Q: The target is a winged helix DNA-binding domain-containing protein from Cryobacterium, possibly just one domain: MPAALSRADVVRLRLGAQGLAGQPLADAIAVTERMLAVQAQDYPAGQWALGVRSPGTTRSQLQASVSAGEIVRSWPMRGTLHFVPARELGWMQGLTTPRLLQKTRTINERLGLDATVLERAREAAFAALTGQKQLSRAEFMTMLQAAGLSTESQRGYHTIAHLALTGTLCWGRQIGTQQGLVLLDEWVPNPRRLERDEALGEFVYRYFLGHGPATLVDFAWWSQLTVADAKTGLAVARERLTEV

The starting binder is a nanobody: QVQLVESGGGLVQAGDSLRLSCAASGRTFSLYNMGWFRQALGKEREFVAVIYWIGDSTYYTDSVKGRFTISRDNAKNTVYLQMNSLKPEDTAVYYCARAILDYTDLSELEGFIDYWGQGTQVTVSS

Folding the sequences together gives this model.
């Protein structure tokens, strides 16, 4: 029977997996590939998290990777902005967004953002952004108003949130101190496409790759997926993992 | 249905301290970002402080840095704002707020609030 890992062994292995000990990762792209998702709700803290794992990565290099569409900032899970490998965002949102949309339903209902309004907003976004165009948040709000879609109170922000969560929008190039809004399908034209069970397996595998040793409960908490989904993913990924 | 109930407001003198509390009802308090906003008479509501649900990450508007401290107690479903060295310009109605989503541009954070408290008055006299 294999020997149990001590707490110190677990900490050491986790630091190694996360790129915090041993060989540093080459650049921001390598860090996002290893971690799959790096919290970026505070942009400078997200930059620091990438840099500590890839010494020598500059703010300019990170911005270049984002502007080239290699790293995308969006909501892949938990309602928290992350840097993710651009090609991975779509399958991650396919798994995580249904539960998050249920959380936003009450505020959307209070704001009068029903399915008809949100579909009109999606159509307006395509009309305004198709052709590799970008709008600042203020410009996007003005565009919604010109299309007859109220942005009063929080309506504009929750409209943008819905469109980002459902895969119409993401954040693109830097505009001053903020990122502009772009169409996801144009910004990430060759997304990785995975069937649901394959996506669950990949999600579990990538979690253990960048965050292990860990338990399946740790994954379920981190991803905010159900335990049932986590078990399905583990079953698919088991041949690629080592139980310790 | 989530309710946010502020307490701890009042009339104080410049230089005094005051601690605001916000009790949140509902499930999964520990999975939401919590914040404080304020609105002075005749002005727009402005961001004061936020505490993110992961870890101890906090952020403050410049005018309160070093004087105000936001904290949370997940066991009590409560968020706090400790306000030290109060100035007359801190006079405002203070609102507790909860956010499902985040965004790093703090001038825009108000747009992602899903529940607001009714507010508590803080008045700082000279």
């Amino acid at each position: 029977m294999p020997a149990a890992l001590s707490r110190a062994d677990v900490v050491r292995l986790r630091l190694g997996a996360q790129g915090l000990a041993g060989q540093p990762l080459a650049d921001a792209i390598a860090v996002t590939e290893r971690m799959l998702a790096v919290q970026a709700q505070d942009y400078p803290a997200g930059q620091w998290a990438l840099g500590v794992r890839s010494p020598g990565t500059t703010r300019s290099q990170l911005q270049a990777s984002v502007s080239a569409g290699e790293i995308v900032r969006s909501w892949p899970m938990r309602g928290t902005l992350h840097f993710v490998p651009a090609r991975e965002l779509g399958w991650m949102q396919g798994l995580t967004t249904p539960r998050l949309l249920q959380k936003t339903r009450t505020i959307n209902e209070r704001l009068g953002l029903d399915a008809t309004v949100l579909e009109r907003a999606r159509e307006a976004a395509f009309a305004a952004l198709t052709g590799q165009k970008q709008l600042s948040r203020a410009e996007f709000m003005t565009m919604l108003q010109a299309a007859g879609l109220s942005t009063e109170s929080q309506r504009g922000y929750h409209t943008i949130a819905h469109l980002a969560l459902t895969g119409t929008l993401c954040w693109g190039r830097q505009i001053g101190t903020q990122q502009g809004l772009v169409l996801l399908d144009e910004w990430v034209p060759n997304p990785r496409r995975l069937e649901r069970d394959e996506a669950l397996g990949e999600f579990v595998y990538r979690y253990f790759l960048g965050h292990g040793p860990a338990t399946l409960v740790d994954f379920a908490w981190w991803s905010q997926l159900t335990v049932a989904d986590a078990k399905t993913g583990l079953a698919v990924a088991r041949e690629r993992l080592t139980e310790v | 249905q989530v309710q946010l109930v502020e307490s701890g407001g009042g009339l104080v003198q410049a230089g005094d301290s005051l601690r605001l509390s916000c009790a949140a009802s509902g499930r999964t308090f520990s999975l939401y970002n919590m914040g404080w906003f304020r609105q002075a008479l005749g002005k727009e509501r402005e961001f004061v402080a936020v505490i993110y649900w992961i870890g101890d990450s906090t952020y403050y508007t410049d005018s309160v840095k070093g004087r105000f401290t936001i904290s949370r107690d997940n066991a009590k479903n409560t968020v706090y704002l400790q306000m030290n060295s109060l100035k007359p310009e801190d006079t405002a109605v203070y609102y507790c707020a909860r956010a499902i989503l985040d965004y790093t541009d703090l001038s825009e954070l108000e747009g992602f609030i899903d529940y607001w408290g009714q507010g508590t008055q803080v008045t700082v006299s000279s």

Where do they meet?

A: The binder's CDR3 loop covers a hydrophobic patch around target Trp75 and reaches the target's Arg73, Arg110 and Arg137. CDR2 rests against target Gln41 and Arg78. Numbering is sequential along each chain, not by an antibody scheme. All structures and binding changes here are computed, not measured.

Q: What happens with T104N, E110Q and D114S in CDR3?

A: The modelled interaction gets much weaker. Originally, binder Thr104 touches target Arg73, while the backbones of Glu110 and Asp114 hydrogen-bond to target Gln154 and Arg110. Removing negative charge may suit this arginine-rich site poorly, but the candidate has no reliable pose to confirm that.

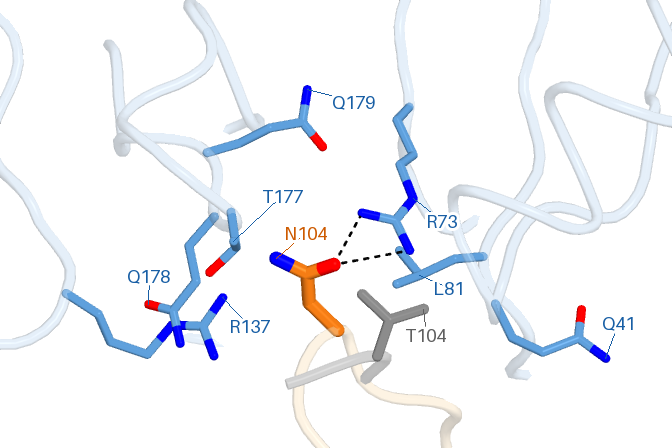
T104N near target Arg73 and Arg137, with the old side chain gray, the new one orange and target residues blue. The close-ups each come from a single predicted structure, whose polar contacts are dashed; the text follows the consensus of the predictions, so the two can differ.

Q: And I100L, T104I and I113M, again from the start?

A: The predicted interaction strengthens, making this the best design so far. Binder Leu100 keeps the contact with target Lys103 and trades the target's Thr104 for its Leu100 and Ile107, plausibly a better hydrophobic match. Binder Ile104 lies against target Gln41 and Asp42, and Met113 retains a backbone bond to target Gln154. No single substitution can take the credit.

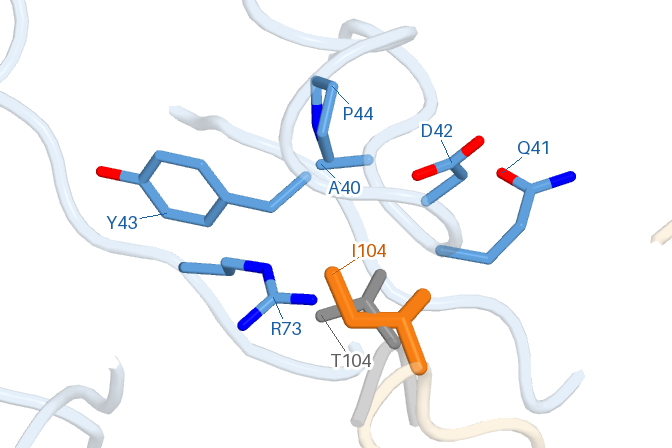
T104I beside target Gln41, Asp42 and Arg73.

Q: What if Y52F, D102F and Y103K are added?

A: Modelled binding weakens sharply, with no dependable placement. Binder Asp102 normally hydrogen-bonds to target Trp75, Gly79 and Leu81, and Tyr103 to target Arg137 and Trp171. Phenylalanine cannot replace aspartate's side-chain bonds, and lysine may be repelled by Arg137.

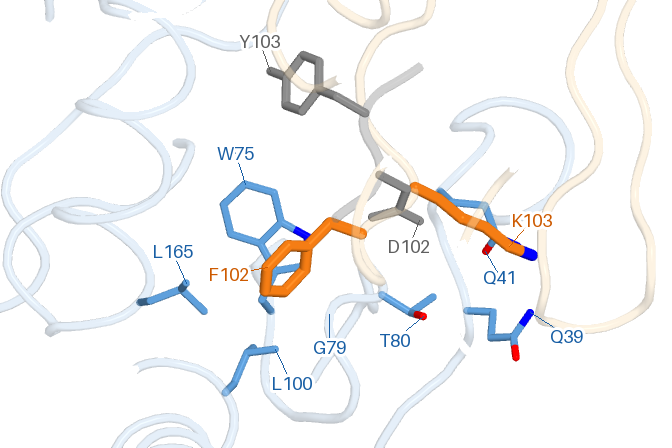
D102F and Y103K laid onto the earlier pose, near target Trp75 and Gly79.

Q: How about Y103F with E108D?

A: The modelled interaction gets stronger, and both carry forward. Binder Asp108 keeps glutamate's salt bridge to target Arg137 and adds a hydrogen bond to Tyr157, so the shorter acid may fit better. Binder Phe103 gives up tyrosine's hydrogen bonds and only grazes the target, suggesting those bonds are dispensable.

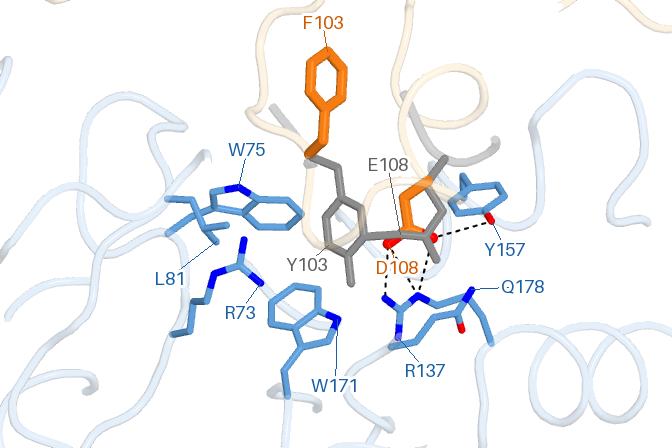
E108D and Y103F with target Arg137, Tyr157 and Trp171.

Q: What do I104T and G111K do?

A: They make the computed interaction much weaker. In the best design so far, binder Ile104 now nestles against target Trp75, Leu81 and Trp171. Threonine keeps only Trp171 of these, though it bonds to Arg137. Binder Lys111 touches target Tyr157 but loses glycine's backbone bond to Gln154. Either loss could matter.

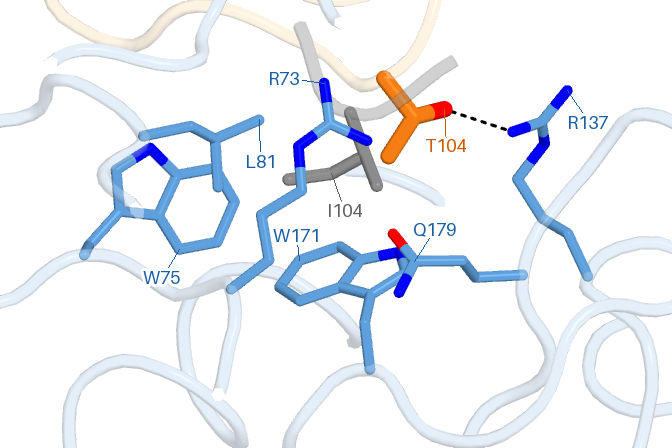
I104T among target Trp75, Leu81, Arg137 and Trp171.

Q: And I54V, D105P and D114G?

A: Predicted binding falls steeply, and the new contacts are uncertain. Beforehand, binder Ile54 touches target Arg78, Asp105 pairs with target Arg137, and Asp114 rests on target Ile107. Proline and glycine remove charge and may also alter the loop's shape.

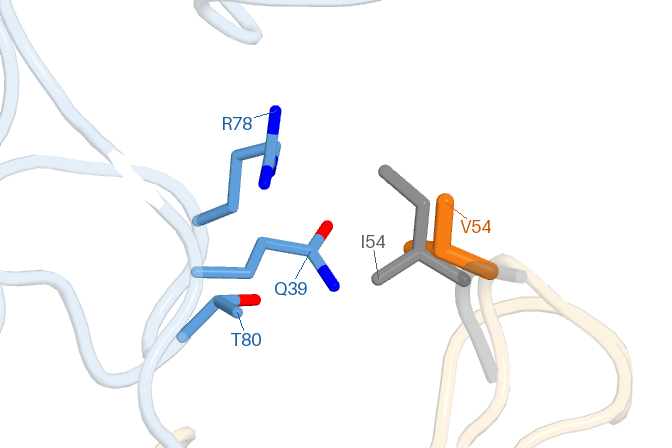
I54V laid onto the earlier pose, beside target Arg78.

Q: What about L101W, D105Q and Y115N?

A: This candidate's modelled interaction is far weaker, its pose unresolved. Binder Leu101 fits against target Trp75, Gly79 and Leu165, where tryptophan may be too large. Glutamine cannot form Asp105's salt bridge, and asparagine offers target Arg110 less surface than Tyr115 does.

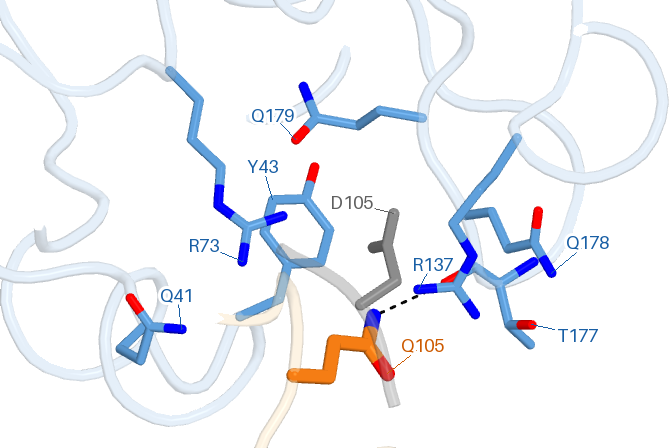
D105Q near target Arg73, Arg137 and Gln178.

Q: How do I54K, G111S and F112I fare?

A: The computed interaction weakens greatly, with no trustworthy pose. Binder Phe112 ordinarily sits among target Trp75, Tyr157 and Ala161, an aromatic setting that isoleucine may fill poorly. Lys54 could also bring positive charge near target Arg78.

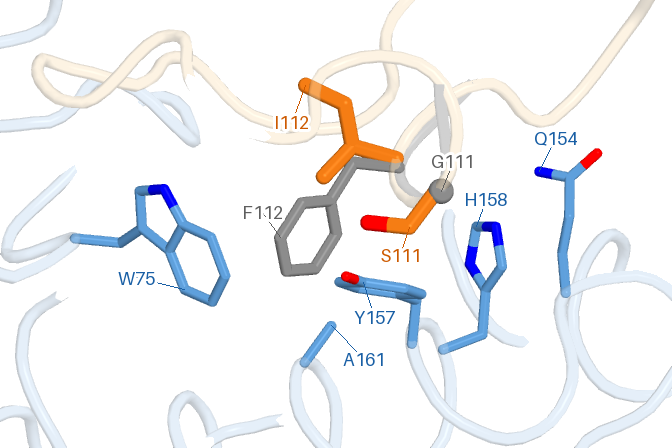
F112I and G111S laid onto the earlier pose, near target Trp75, Gln154 and Tyr157.

Q: And L31D, Y52F and L109V?

A: The modelled interaction gets much stronger, giving a new best design so far. In CDR2, Phe52 stays against target Gln41 without tyrosine's hydrogen bond. In CDR1, Asp31 only brushes target Lys103, as leucine does, and binder position 109 has no steady contact either way. Aspartate might complement the lysine's charge, but the contacts do not explain so large a gain.

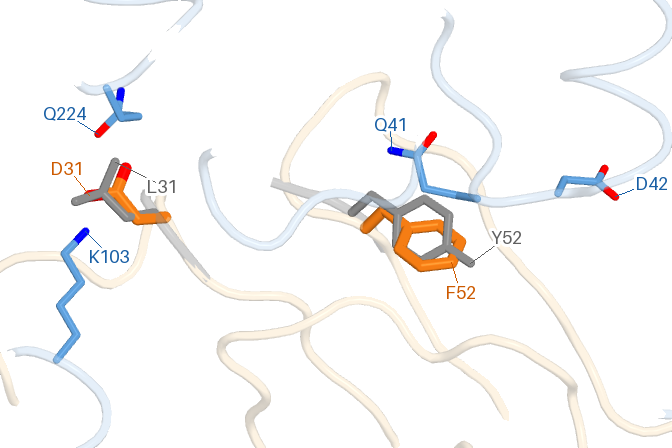
Y52F and L31D with target Gln41 and Lys103.

Q: From there, what do D31I and I54H do?

A: Predicted binding becomes much weaker. Binder Ile31 now leans on target Lys103, while His54 leaves target Arg78 to hydrogen-bond with Gln39 and Thr80. Elsewhere, binder Asp105 loses the salt bridge to target Arg73 and the bond to Gln179 that it has in the best design so far, perhaps outweighing the new contacts.

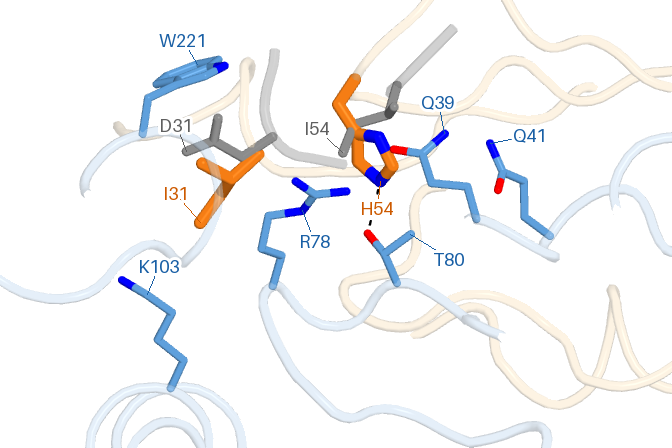
I54H and D31I with target Gln39, Arg78, Thr80 and Lys103.

Q: What about L100R, S107W and F112L?

A: They weaken the modelled interaction greatly and leave the binder's position uncertain. Arginine puts a positive charge where leucine meets target Lys103, tryptophan adds bulk where serine skims target Tyr157 and Gln178, and Phe112's ring is lost. Any of these could contribute.

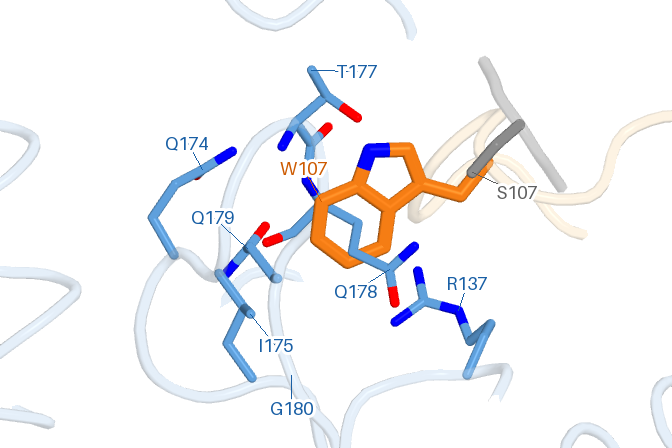
S107W laid onto the earlier pose, near target Arg137 and Gln178.

Q: And D102S, D108E and M113A?

A: The computed interaction is much weaker. Binder Ser102 keeps aspartate's hydrogen-bond partners but loses its packing against target Gln41 and Leu81. Glu108 still pairs with target Arg137, whereas Ala113 loses backbone bonds to target Gln154 and His158. Binder Asp105 also releases target Arg73, suggesting that the wider loop is disturbed.

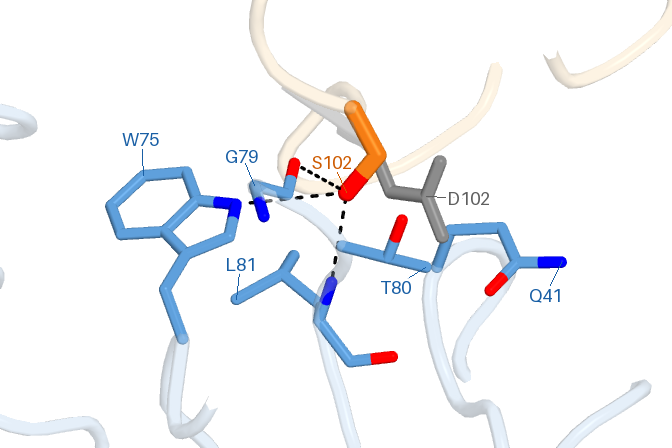
D102S beside target Trp75, Gly79, Thr80 and Leu81.

Q: What comes of F52W, F103L and G111K?

A: A much weaker modelled interaction, in a different pose. Binder Leu103 moves onto target Trp75, Gly79, Ala161 and Leu165, a surface otherwise covered by binder Leu101 and Phe112. Trp52 adds contact with target Thr80, and Lys111 exchanges the bond to target Gln154 for contact with Ser153. The new packing apparently cannot replace the old arrangement.

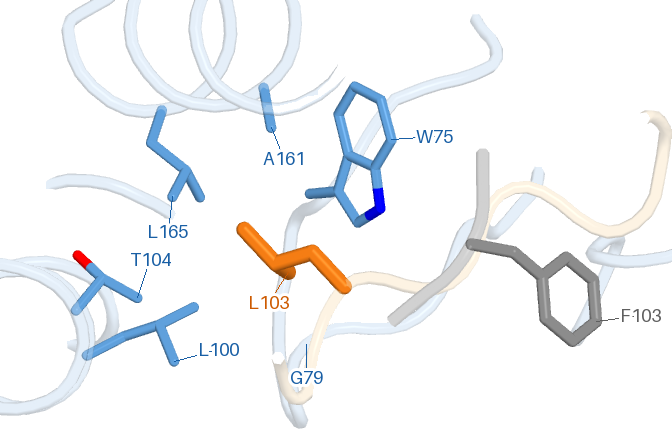
F103L near target Trp75, Ala161 and Leu165, with the old binder laid onto the new pose.

Q: How about D31N with G111Y?

A: Predicted binding gets weaker. Binder Tyr111 keeps the backbone bond to target Gln154 and adds contact with Tyr157, while Asn31 hardly reaches the target. However, binder Asp105 loses target Arg73 and Gln179, and Glu110 loses target Gln154. Those losses, or the missing charge at 31, may be responsible.

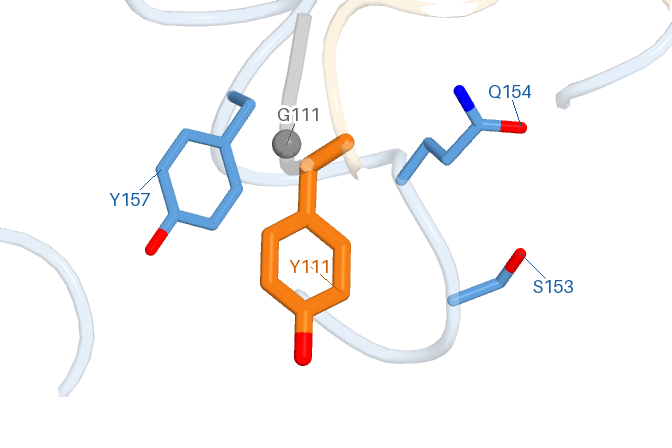
G111Y beside target Gln154 and Tyr157.

Q: And D105R, G111A and F112L?

A: The modelled interaction weakens sharply, and no clear pose emerges. Binder Asp105 bridges target Arg73 and Arg137, so an arginine there would probably be repelled. Changing Gly111 and removing Phe112's ring may add to the cost.

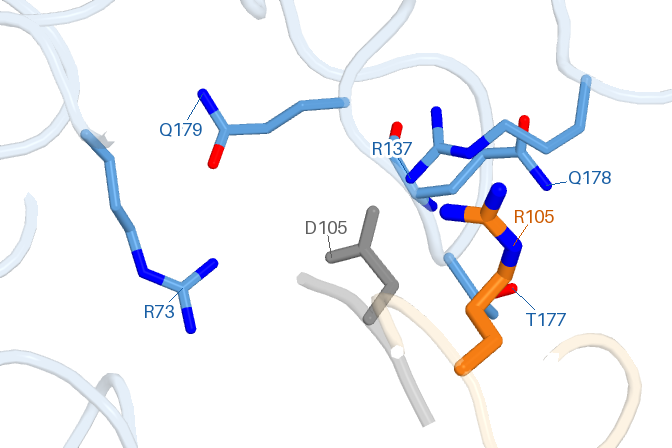
D105R laid onto the earlier pose, near target Arg73 and Arg137.

Q: What do D105L and S107I give?

A: Far weaker computed binding, without a reliable placement. Leucine resembles aspartate in size but cannot pair with the target's arginines. That is a plausible cause, although isoleucine at the lightly engaged binder position 107 cannot be ruled out.

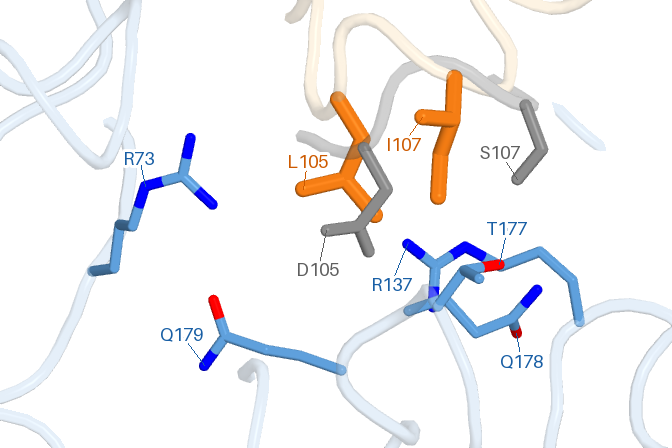
D105L and S107I laid onto the earlier pose, near target Arg73, Arg137 and Gln178.

Q: What about L100I and D114M?

A: The modelled interaction gets much weaker, and the pose shifts. Binder residue 100 moves from target Leu100 and Lys103 to Ile107, Leu111 and His158. Met114 loses the backbone bond to target Arg110, and binder Leu101 leaves target Trp75 and Gly79. The starting design holds those Leu101 contacts with Ile100, which casts suspicion on D114M without isolating it.

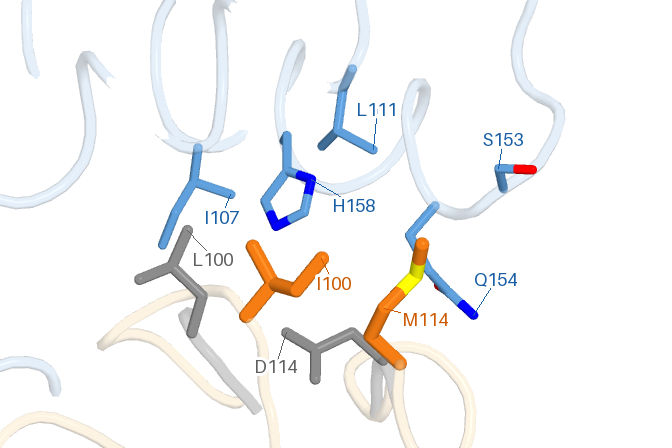
L100I and D114M near target Ile107, Leu111 and Gln154, with the old binder laid onto the new pose.

Q: Which design is best overall?

A: The one carrying L31D, Y52F, I100L, Y103F, T104I, E108D, L109V and I113M. Its modelled interaction is much stronger than the starting design's, and its interface is confidently predicted. Its sequence is: QVQLVESGGGLVQAGDSLRLSCAASGRTFSDYNMGWFRQALGKEREFVAVIFWIGDSTYYTDSVKGRFTISRDNAKNTVYLQMNSLKPEDTAVYYCARALLDFIDLSDVEGFMDYWGQGTQVTVSS

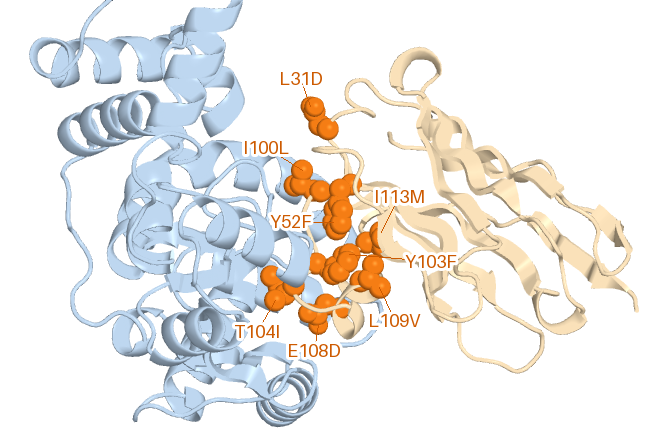
The whole final complex, with the target pale blue, the binder pale orange and side chains that differ from the start as orange spheres.

Q: What does this target want from a binder?

A: The predictions favor a CDR3 that combines hydrophobic packing with acidic side chains. Binder Leu101, Ile104 and aromatic Phe112 gather around target Trp75, while binder Leu100 meets a target helix. Asp102 hydrogen-bonds to the target's backbone, Asp105 pairs with target Arg73 and Arg137, and Asp108 shares Arg137. The binder's backbone from 110 to 114 engages target Gln154, His158 and Arg110, with glycine favored at 111 and aspartate at 114. In CDR2, hydrophobic Phe52, Trp53 and Ile54 cover target Gln41 and Arg78.

The predictions disfavor removing CDR3's acids, adding lysine or arginine, replacing Phe112's ring, or gaining a local contact while unseating the rest of the loop. Because every candidate combines substitutions, these preferences are inferred patterns rather than isolated effects.